# An antibody Fv on the helical face of YjcF

The starting design was an antibody Fv set against a helix and the neighbouring loops of YjcF, a putative bacterial N-acetyltransferase.

Target: MTSRVVSEVEHGSPLYRECVALRLAVLRTPLGLSFTEDELQRESASLHLVCHDGQNLVGCLVLVPLADGEIKMRQVAVAPETQGRGIGRSLVDASETLARHRGFTLMTLHARTTAVPFYERLGYETVGDEFEEVTVPHRAMQKRL

Starting design: VH: QVQLQESGPGLVKPSETLSLTCTVSGFSIVINVWHWVRQAPGKGLEWLGVIYFAEITDYNTPFTSRLTISVDTSKNQFSLKLSSVTAADTAVYYCARGFDGYFDHWGQGTLVTVSS VL: EIVLTQSPDFQSVTPKEKVTITCRASQSVKQYLHWYQQKPDQSPKLLIKHASTLVSGIPSRFSGSGSGTDFTLTINSLEAEDAATYYCQQSHSLPYTFGQGTKLEIK

Co-folded model of the target and the binder:
């Protein structure tokens, strides 16, 4: 690994705002969508992870604690110029480590259908049928921690 | 070896548009966050605005109607346009790289004078 | 917008002495307060990030402290090359703002 670091980010911090911009660029702008103020405010209860290489922000994601030992991974975004360098894998690995440390036993997510093979390689399995979310086909996936 | 260098006309007439370009080397423009800051002669520093990924921008309140920050990825450059300038816009203009809200690399600055 | 007020505006100091510069925010900025040095005709240079974290390459005679609304930059044994103007800057809230600056001169 080069100088890549995954760390937690405080909701509302400058780095959180930079992460929101990255998530917007990767996940919403290509679909003509954005985030509402209410959506971002509700994330104050979530865990926020960032991946950076020196001072280069290369990826981020959101973890949402749920009931019964479940935690949901959302908003996985990797900077387009850096794709193919294992950044997504680094983010997922760090999320699972954090989740286990916090006592969670099940990681869940909604993957865009095109990303299902990526998560399958990381040990996730699909649950149920394809569905639409934010105008794009998705599959629910999970991994026991 | 990160370097930022401002360029553009040093003299702009009142009511015209001030236009500057920051050329970036040692960093990719598309995976970083870029700012403009200015300093009137003998005065303090004033943050103007930022451009993020996907050309998302935030501008300081007095400039929201006059300021445009943009990026040219093919040239690894980002730019400032400030319309309807007056003598109050005379300043040294700096481009800077931001991270977590602080500015860890700065250009050398370029003086722009607004005068008839 | 958050106003940062530095004190003093100007200070003439003797080499080897300890120098203290304060920055007061009009409302809490938590730890999102940063310090810069600007020498004449040069661009600003980041010294301290997040109130107290010394940036790599900055001499250890520089230190920062504080949180919330009250912050201090300390130079623990002033050297002649430290003659400059010092600025605090907050990144807690947009728009980002700077203090008015503190100019240090050597006696």
């Amino acid at each position: 690994m080069t100088s890549r670091v995954v760390s937690e980010v405080e909701h509302g911090s400058p780095l959180y705002r930079e992460c929101v911009a990255l998530r917007l660029a990767v996940l919403r702008t290509p679909l003509g969508l954005s985030f509402t103020e209410d959506e971002l405010q509700r994330e104050s209860a979530s865990l926020h992870l960032v991946c950076h290489d020196g001072q280069n922000l290369v990826g981020c994601l959101v973890l949402v604690p749920l009931a019964d030992g479940e935690i949901k991974m959302r908003q996985v975004a990797v900077a387009p110029e850096t794709q193919g360098r294992g950044i997504g894998r680094s983010l997922v690995d760090a999320s699972e480590t954090l989740a286990r440390h916090r006592g969670f036993t099940l990681m869940t997510l909604h993957a865009r259908t095109t990303a299902v093979p990526f998560y399958e390689r990381l040990g996730y399995e699909t649950v149920g049928d394809e569905f639409e979310e934010v105008t794009v086909p998705h599959r629910a996936m999970q991994k026991r921690l | 070896q990160v370097q930022l260098q401002e360029s553009g006309p040093g003299l702009v007439k009142p009511s015209e548009t001030l236009s500057l370009t920051c050329t970036v080397s040692g960093f990719s423009i598309v995976i970083n966050v870029w700012h403009w800051v200015r300093q009137a002669p003998g005065k303090g520093l004033e943050w103007l605005g930022v451009i993020y990924f996907a050309e998302i921008t935030d501008y300081n309140t007095p400039f929201t109607s006059r300021l445009t920050i943009s990026v040219d990825t093919s040239k690894n450059q980002f730019s400032l346009k400030l319309s309807s300038v007056t003598a109050a816009d005379t300043a040294v203009y700096y481009c800077a790289r931001g991270f977590d809200g602080y500015f860890d690399h700065w250009g050398q600055g370029t003086l722009v004078t607004v005068s008839s | 917008e958050i106003v940062l007020t530095q004190s003093p505006d100007f200070q003439s100091v003797t080499p080897k002495e300890k120098v203290t510069i304060t920055c007061r925010a009009s409302q809490s900025v938590k730890q999102y307060l940063h310090w810069y040095q600007q020498k004449p005709d040069q661009s600003p240079k980041l010294l301290i990030k997040h109130a107290s974290t010394l940036v790599s390459g900055i001499p250890s005679r520089f230190s920062g402290s504080g949180s919330g609304t009250d912050f201090t930059l300390t130079i623990n044994s002033l050297e002649a090359e430290d003659a400059a103007t010092y600025y605090c800057q907050q990144s807690h809230s947009l728009p980002y703002t700077f203090g008015q600056g503190t100019k240090l001169e050597i006696k």

Binder residues carry HC (heavy chain) or LC (light chain), and unprefixed residues are the target's. Numbering is sequential along each chain. All structures and outcomes here were computed, with no assay behind them.

CDR-H2 lay along the helix from E18 to A25, while CDR-H3 met L15, E18, H52 and Q55. CDR-H1 reached E18, N56 and E81, and the light chain touched E10, S13, P14 and R17.

## The CDR-H2 aromatics and CDR-H3

Step 1 was HC F53->Y / LC V55->E, and the way I see it, it was a predicted gain for binding. The tyrosine kept the ring against A21 and L22, traded L57 for A25 and A79, and hydrogen bonded to E81, which lost its bond to HC S28. A hydroxyl plausibly suited this polar rim of a hydrophobic patch. LC 55 made no steady contact either way, though its contribution was not isolated. Both mutations entered the parent sequence, the running best on which each step built.

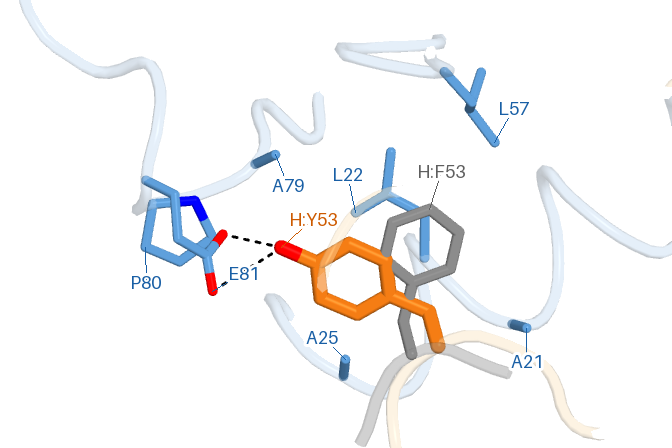
HC F53->Y near target A21, L22, A25 and E81, with the old side chain gray, the new one orange and the target residues blue. Here and below, any dashes link polar atoms that lie close in one sampled model; the description keeps to bonds found in a majority of the models.

Judged against the parent sequence, step 2, HC Y52->W / HC D100->L, gave greatly diminished predicted binding. HC Y52 had rested on R17, E18 and A21, and HC D100 had hydrogen bonded to the L15 backbone. The variant could not be placed reliably. Leucine's side chain cannot make that bond and tryptophan may have been too bulky, but both explanations are inferences.

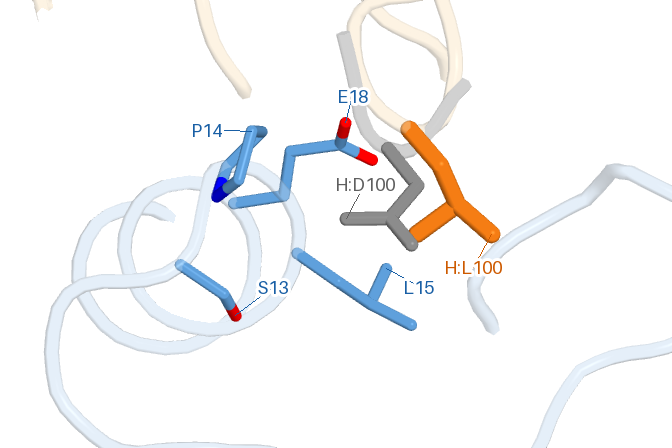
HC D100->L, laid onto the earlier design's pose, near target P14, L15 and E18.

With HC Y53->F / LC H92->Y in step 3, modelled binding went down. Phenylalanine returned to L57, giving up A25, A79 and the E81 hydrogen bond. LC 92 only grazed G12 and R17 before and after, so I suspect the missing hydroxyl.

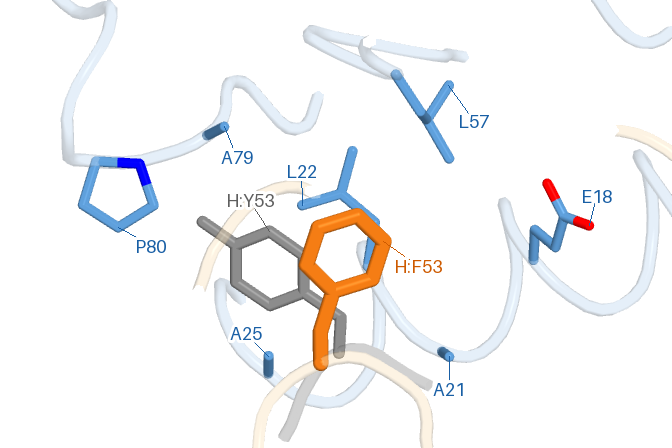
HC Y53->F among target A21, L22, A25, L57 and A79.

Following HC D100->Y / HC Y102->W in step 4, the complex showed severely impaired predicted binding. HC Y100 kept the main-chain bond to E18 and found H52, but lost the bond to the L15 backbone. HC W102 let go of Q55, and HC F99 left L15. New contacts from HC F27 and LC S91 apparently did not compensate. Aspartate is well suited to accepting bonds from exposed backbone amides near a helix's start, which would fit both replacements tried at HC 100.

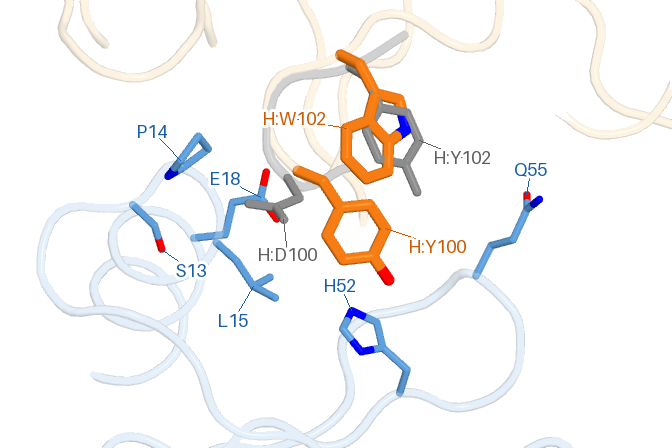
HC D100->Y / HC Y102->W near target L15, E18, H52 and Q55.

Step 5, HC Y53->F / LC L94->V, appeared to impair computed binding. The E81 bond disappeared again, and the shorter valine only brushed R17, where leucine had rested against it. Either loss could have mattered.

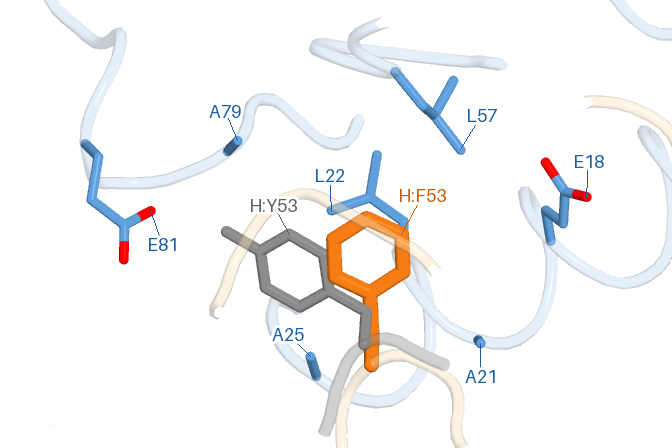
HC Y53->F beside target A21, L22, L57 and E81.

I read step 6, HC Y53->H / LC K30->L, as a large loss for predicted binding. The smaller, more polar histidine retained only L22, while leucine could not replace the salt bridge from LC K30 to E10. HC R97 gained a bond to N56, but two separate sites had lost contacts at once, so the blame cannot be divided.

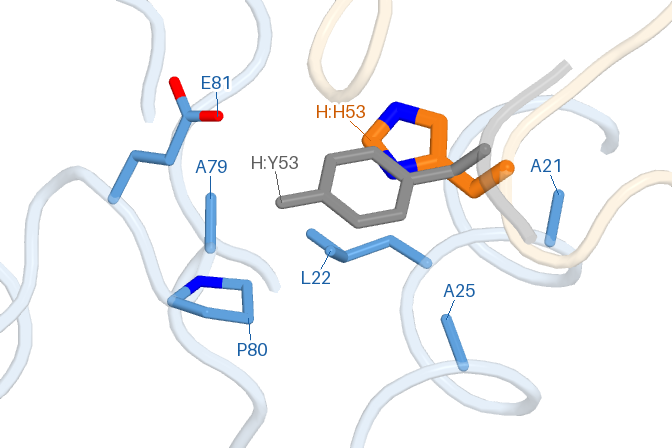
HC Y53->H near target A21, L22, A25 and E81.

## The exposed helix face and its flanks

Compared with the parent sequence, step 7, HC E55->V / HC I56->L, conferred improved predicted binding. The glutamate had made no steady contact, whereas valine settled onto A21, L24 and A25, a nonpolar surface that probably suited it better. HC L56 kept A21 and exchanged L24 for R17. HC D58 gained a salt bridge to R17, and HC R97 bonded to N56 and the Q55 backbone. Among the losses, HC Y53 gave up A25 and its E81 bond, so that bond was evidently dispensable here. Both mutations were carried forward.

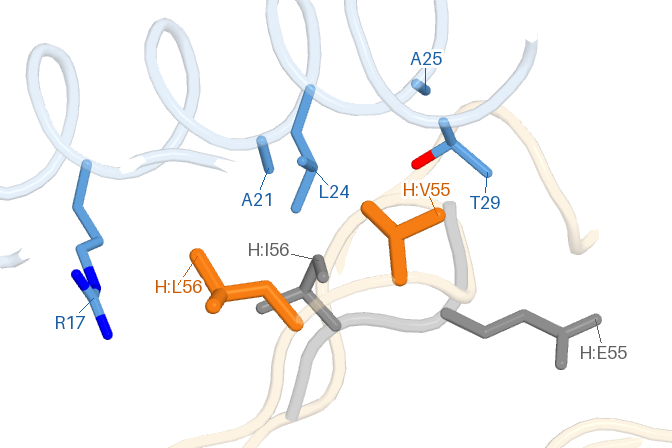
HC E55->V / HC I56->L along target R17, A21, L24 and A25.

With HC I31->W / LC H92->Q in step 8, computed binding roughly stayed put. Isoleucine had touched only E81, while tryptophan also covered L22, A25, V26 and P80. LC 92 had no steady contact in either form, HC V55 gained T29, and LC Y32 lost S13. The contacts do not explain why the broader footprint brought no benefit, and the pair was not kept.

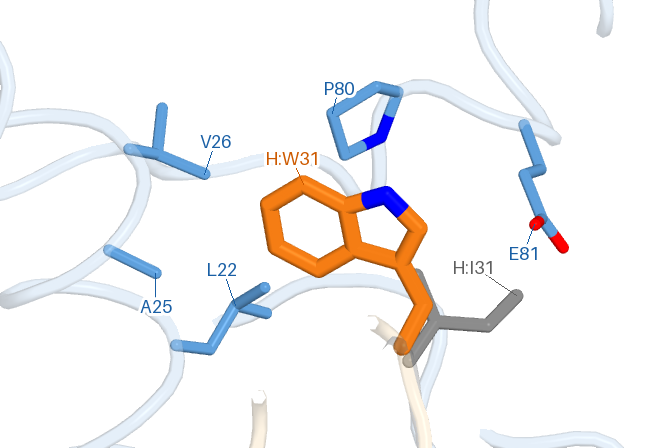
HC I31->W beside target L22, A25, V26, P80 and E81.

After HC D58->E / LC K49->T in step 9, the complex showed weaker modelled binding. Glutamate kept the charge but lost the R17 salt bridge, suggesting that side-chain length mattered. The short threonine dropped the framework's hydrogen bond to Q55. R17 picked up bonds from LC S91 and LC Y96, but packing by HC V55, HC L56 and HC F99 thinned.

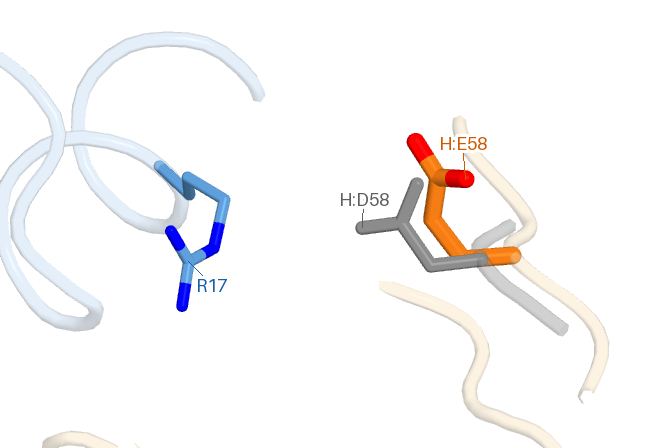
HC D58->E next to target R17.

Step 10, HC I31->W / LC Q31->K, appeared to have essentially no effect on predicted binding. Tryptophan again spread from the helix to P80 and E81, and LC 31 remained without a steady partner. HC F99 gained G54, but HC Y102 and HC D104 lost their bonds to Q55, possibly offsetting the added packing. The parent sequence stood.

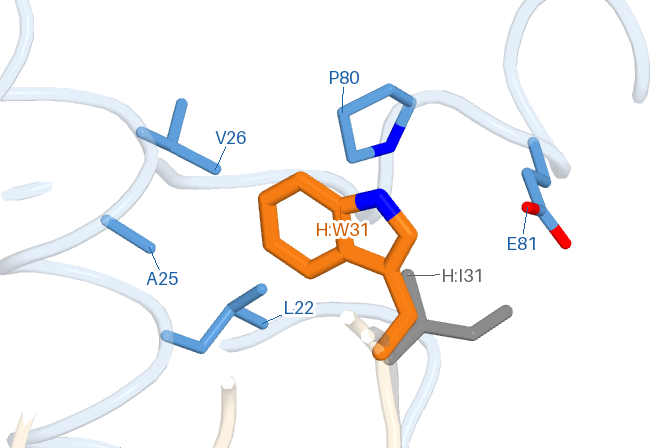
HC I31->W with target L22, A25, V26, P80 and E81.

To my eye, step 11, HC L56->Y / HC D104->T, was a loss for expected binding. The tyrosine left R17 and A21 and merely skimmed L24. Its neighbours lost contacts too, including the HC D58 salt bridge, as though the ring had unseated the loop. HC T104 still touched Q55, but without the aspartate's hydrogen bond.

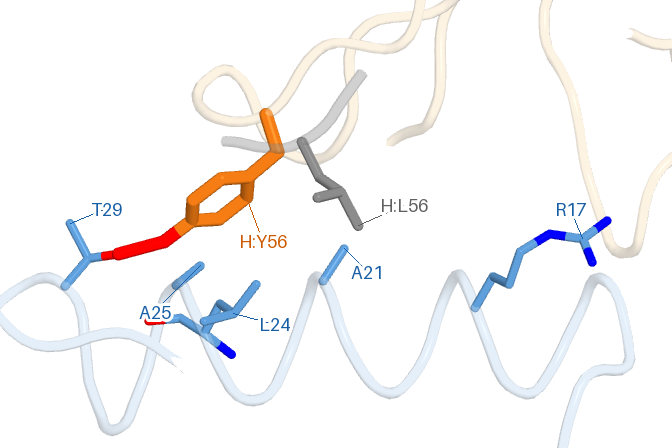
HC L56->Y near target R17, A21 and L24.

Set against the parent sequence, step 12, HC Y53->F / HC V55->E, sharply diminished predicted binding. Both rings touched A21, L22 and L57, so the contacts showed no cost at HC 53. Glutamate, however, abandoned the valine's nonpolar patch, probably because burying a charge there was costly. HC A54 took over L24 and A25, while HC L56, HC R97 and HC F99 lost contacts.

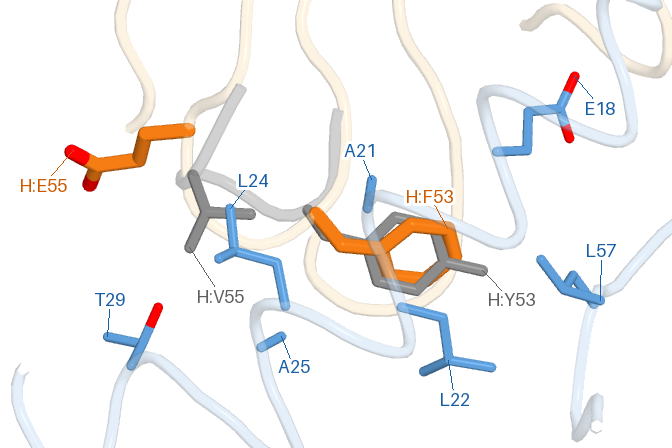
HC Y53->F / HC V55->E along target A21, L22, L24, A25 and L57.

## CDR-H1 and the neighbouring loops

With HC V33->K / HC V55->I in step 13, modelled binding went down steeply. HC V33 had sat against E18, and HC V55 against A21, L24 and A25. No dependable pose emerged for the variant, so the cause is uncertain. Lysine near E18 offers charge complementarity, but it may not have fitted a valine's space, and isoleucine may have crowded the helix.

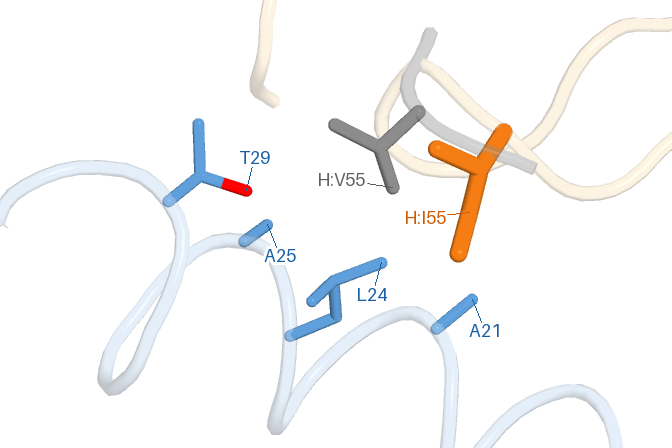
HC V55->I near target A21, L24, A25 and T29.

Following HC I31->W / HC F103->L in step 14, the complex showed improved predicted binding. Tryptophan again added L22, A25, V26 and P80, while HC 103 made no steady target contact before or after. Since the same tryptophan brought no gain in steps 8 and 10, the contacts alone cannot explain this. Leucine may have helped indirectly through CDR-H3, or the earlier partner mutations may have masked a benefit. Both mutations joined the parent sequence.

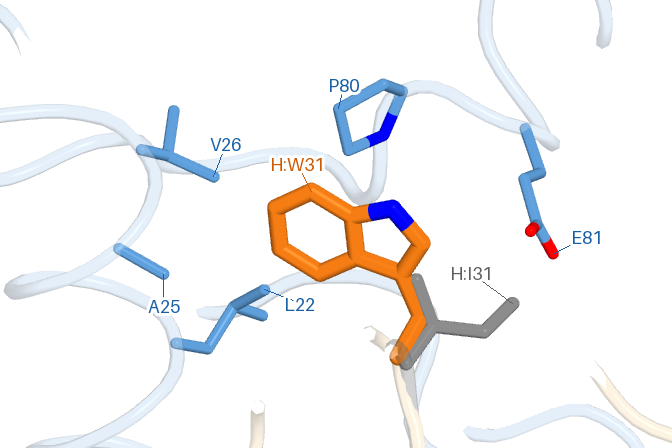
HC I31->W among target L22, A25, V26, P80 and E81.

Step 15, HC W31->I / HC V55->E, appeared to impair computed binding heavily. Isoleucine retained only E81, and glutamate again left A21, L24 and A25. HC V30 and HC A54 picked up some packing, but the HC D104 bond to Q55 was among further losses. Removing both hydrophobic groups from the helix was the likely cause.

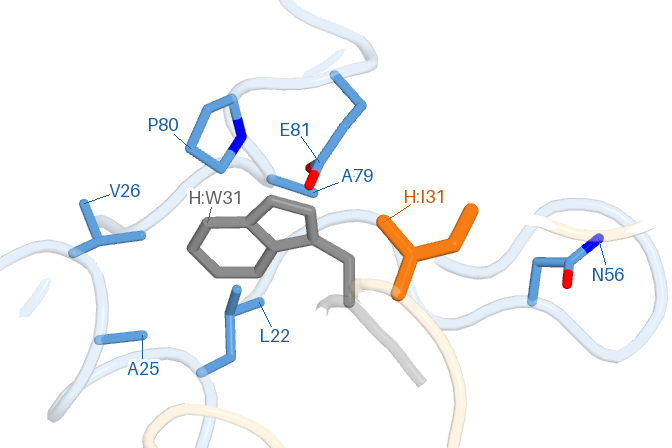
HC W31->I near target L22, A25, V26, P80 and E81.

## The interface as a whole

The best design came from step 14 and was predicted to bind far better than the start, with a confidently modelled interface. It carried HC I31->W / HC F53->Y / HC E55->V / HC I56->L / HC F103->L / LC V55->E.

Final design: VH: QVQLQESGPGLVKPSETLSLTCTVSGFSIVWNVWHWVRQAPGKGLEWLGVIYYAVLTDYNTPFTSRLTISVDTSKNQFSLKLSSVTAADTAVYYCARGFDGYLDHWGQGTLVTVSS VL: EIVLTQSPDFQSVTPKEKVTITCRASQSVKQYLHWYQQKPDQSPKLLIKHASTLESGIPSRFSGSGSGTDFTLTINSLEAEDAATYYCQQSHSLPYTFGQGTKLEIK

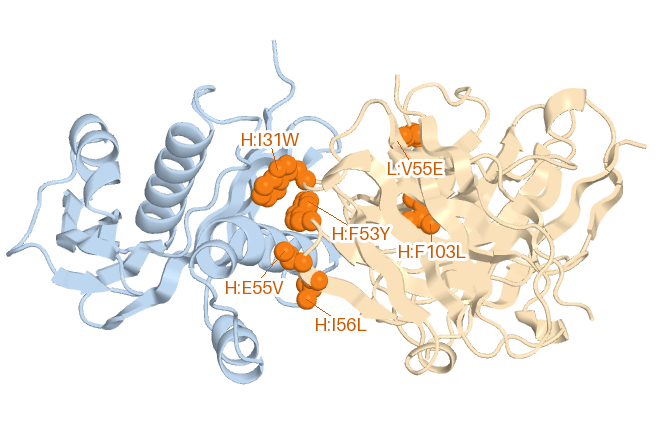
The final complex, with the target pale blue, the binder pale orange and the side chains that differ from the start as orange spheres.

Because mutations came in pairs, single-position preferences are inferences. The predictions favored hydrophobic cover of the helix from R17 to V26: tyrosine at HC 53, a compact valine at HC 55, leucine at HC 56, and tryptophan at HC 31 when accompanied by HC L103. Around that patch they favored well-placed polar groups: aspartate at HC 100 for the L15 backbone, aspartate at HC 58 for R17, lysine at LC 30 for E10, and HC Y102, HC D104 and LC K49 for Q55. They disfavored variants that put glutamate at HC 55, lysine at HC 33, phenylalanine or histidine at HC 53, or bulkier side chains at HC 52, HC 56 or HC 100.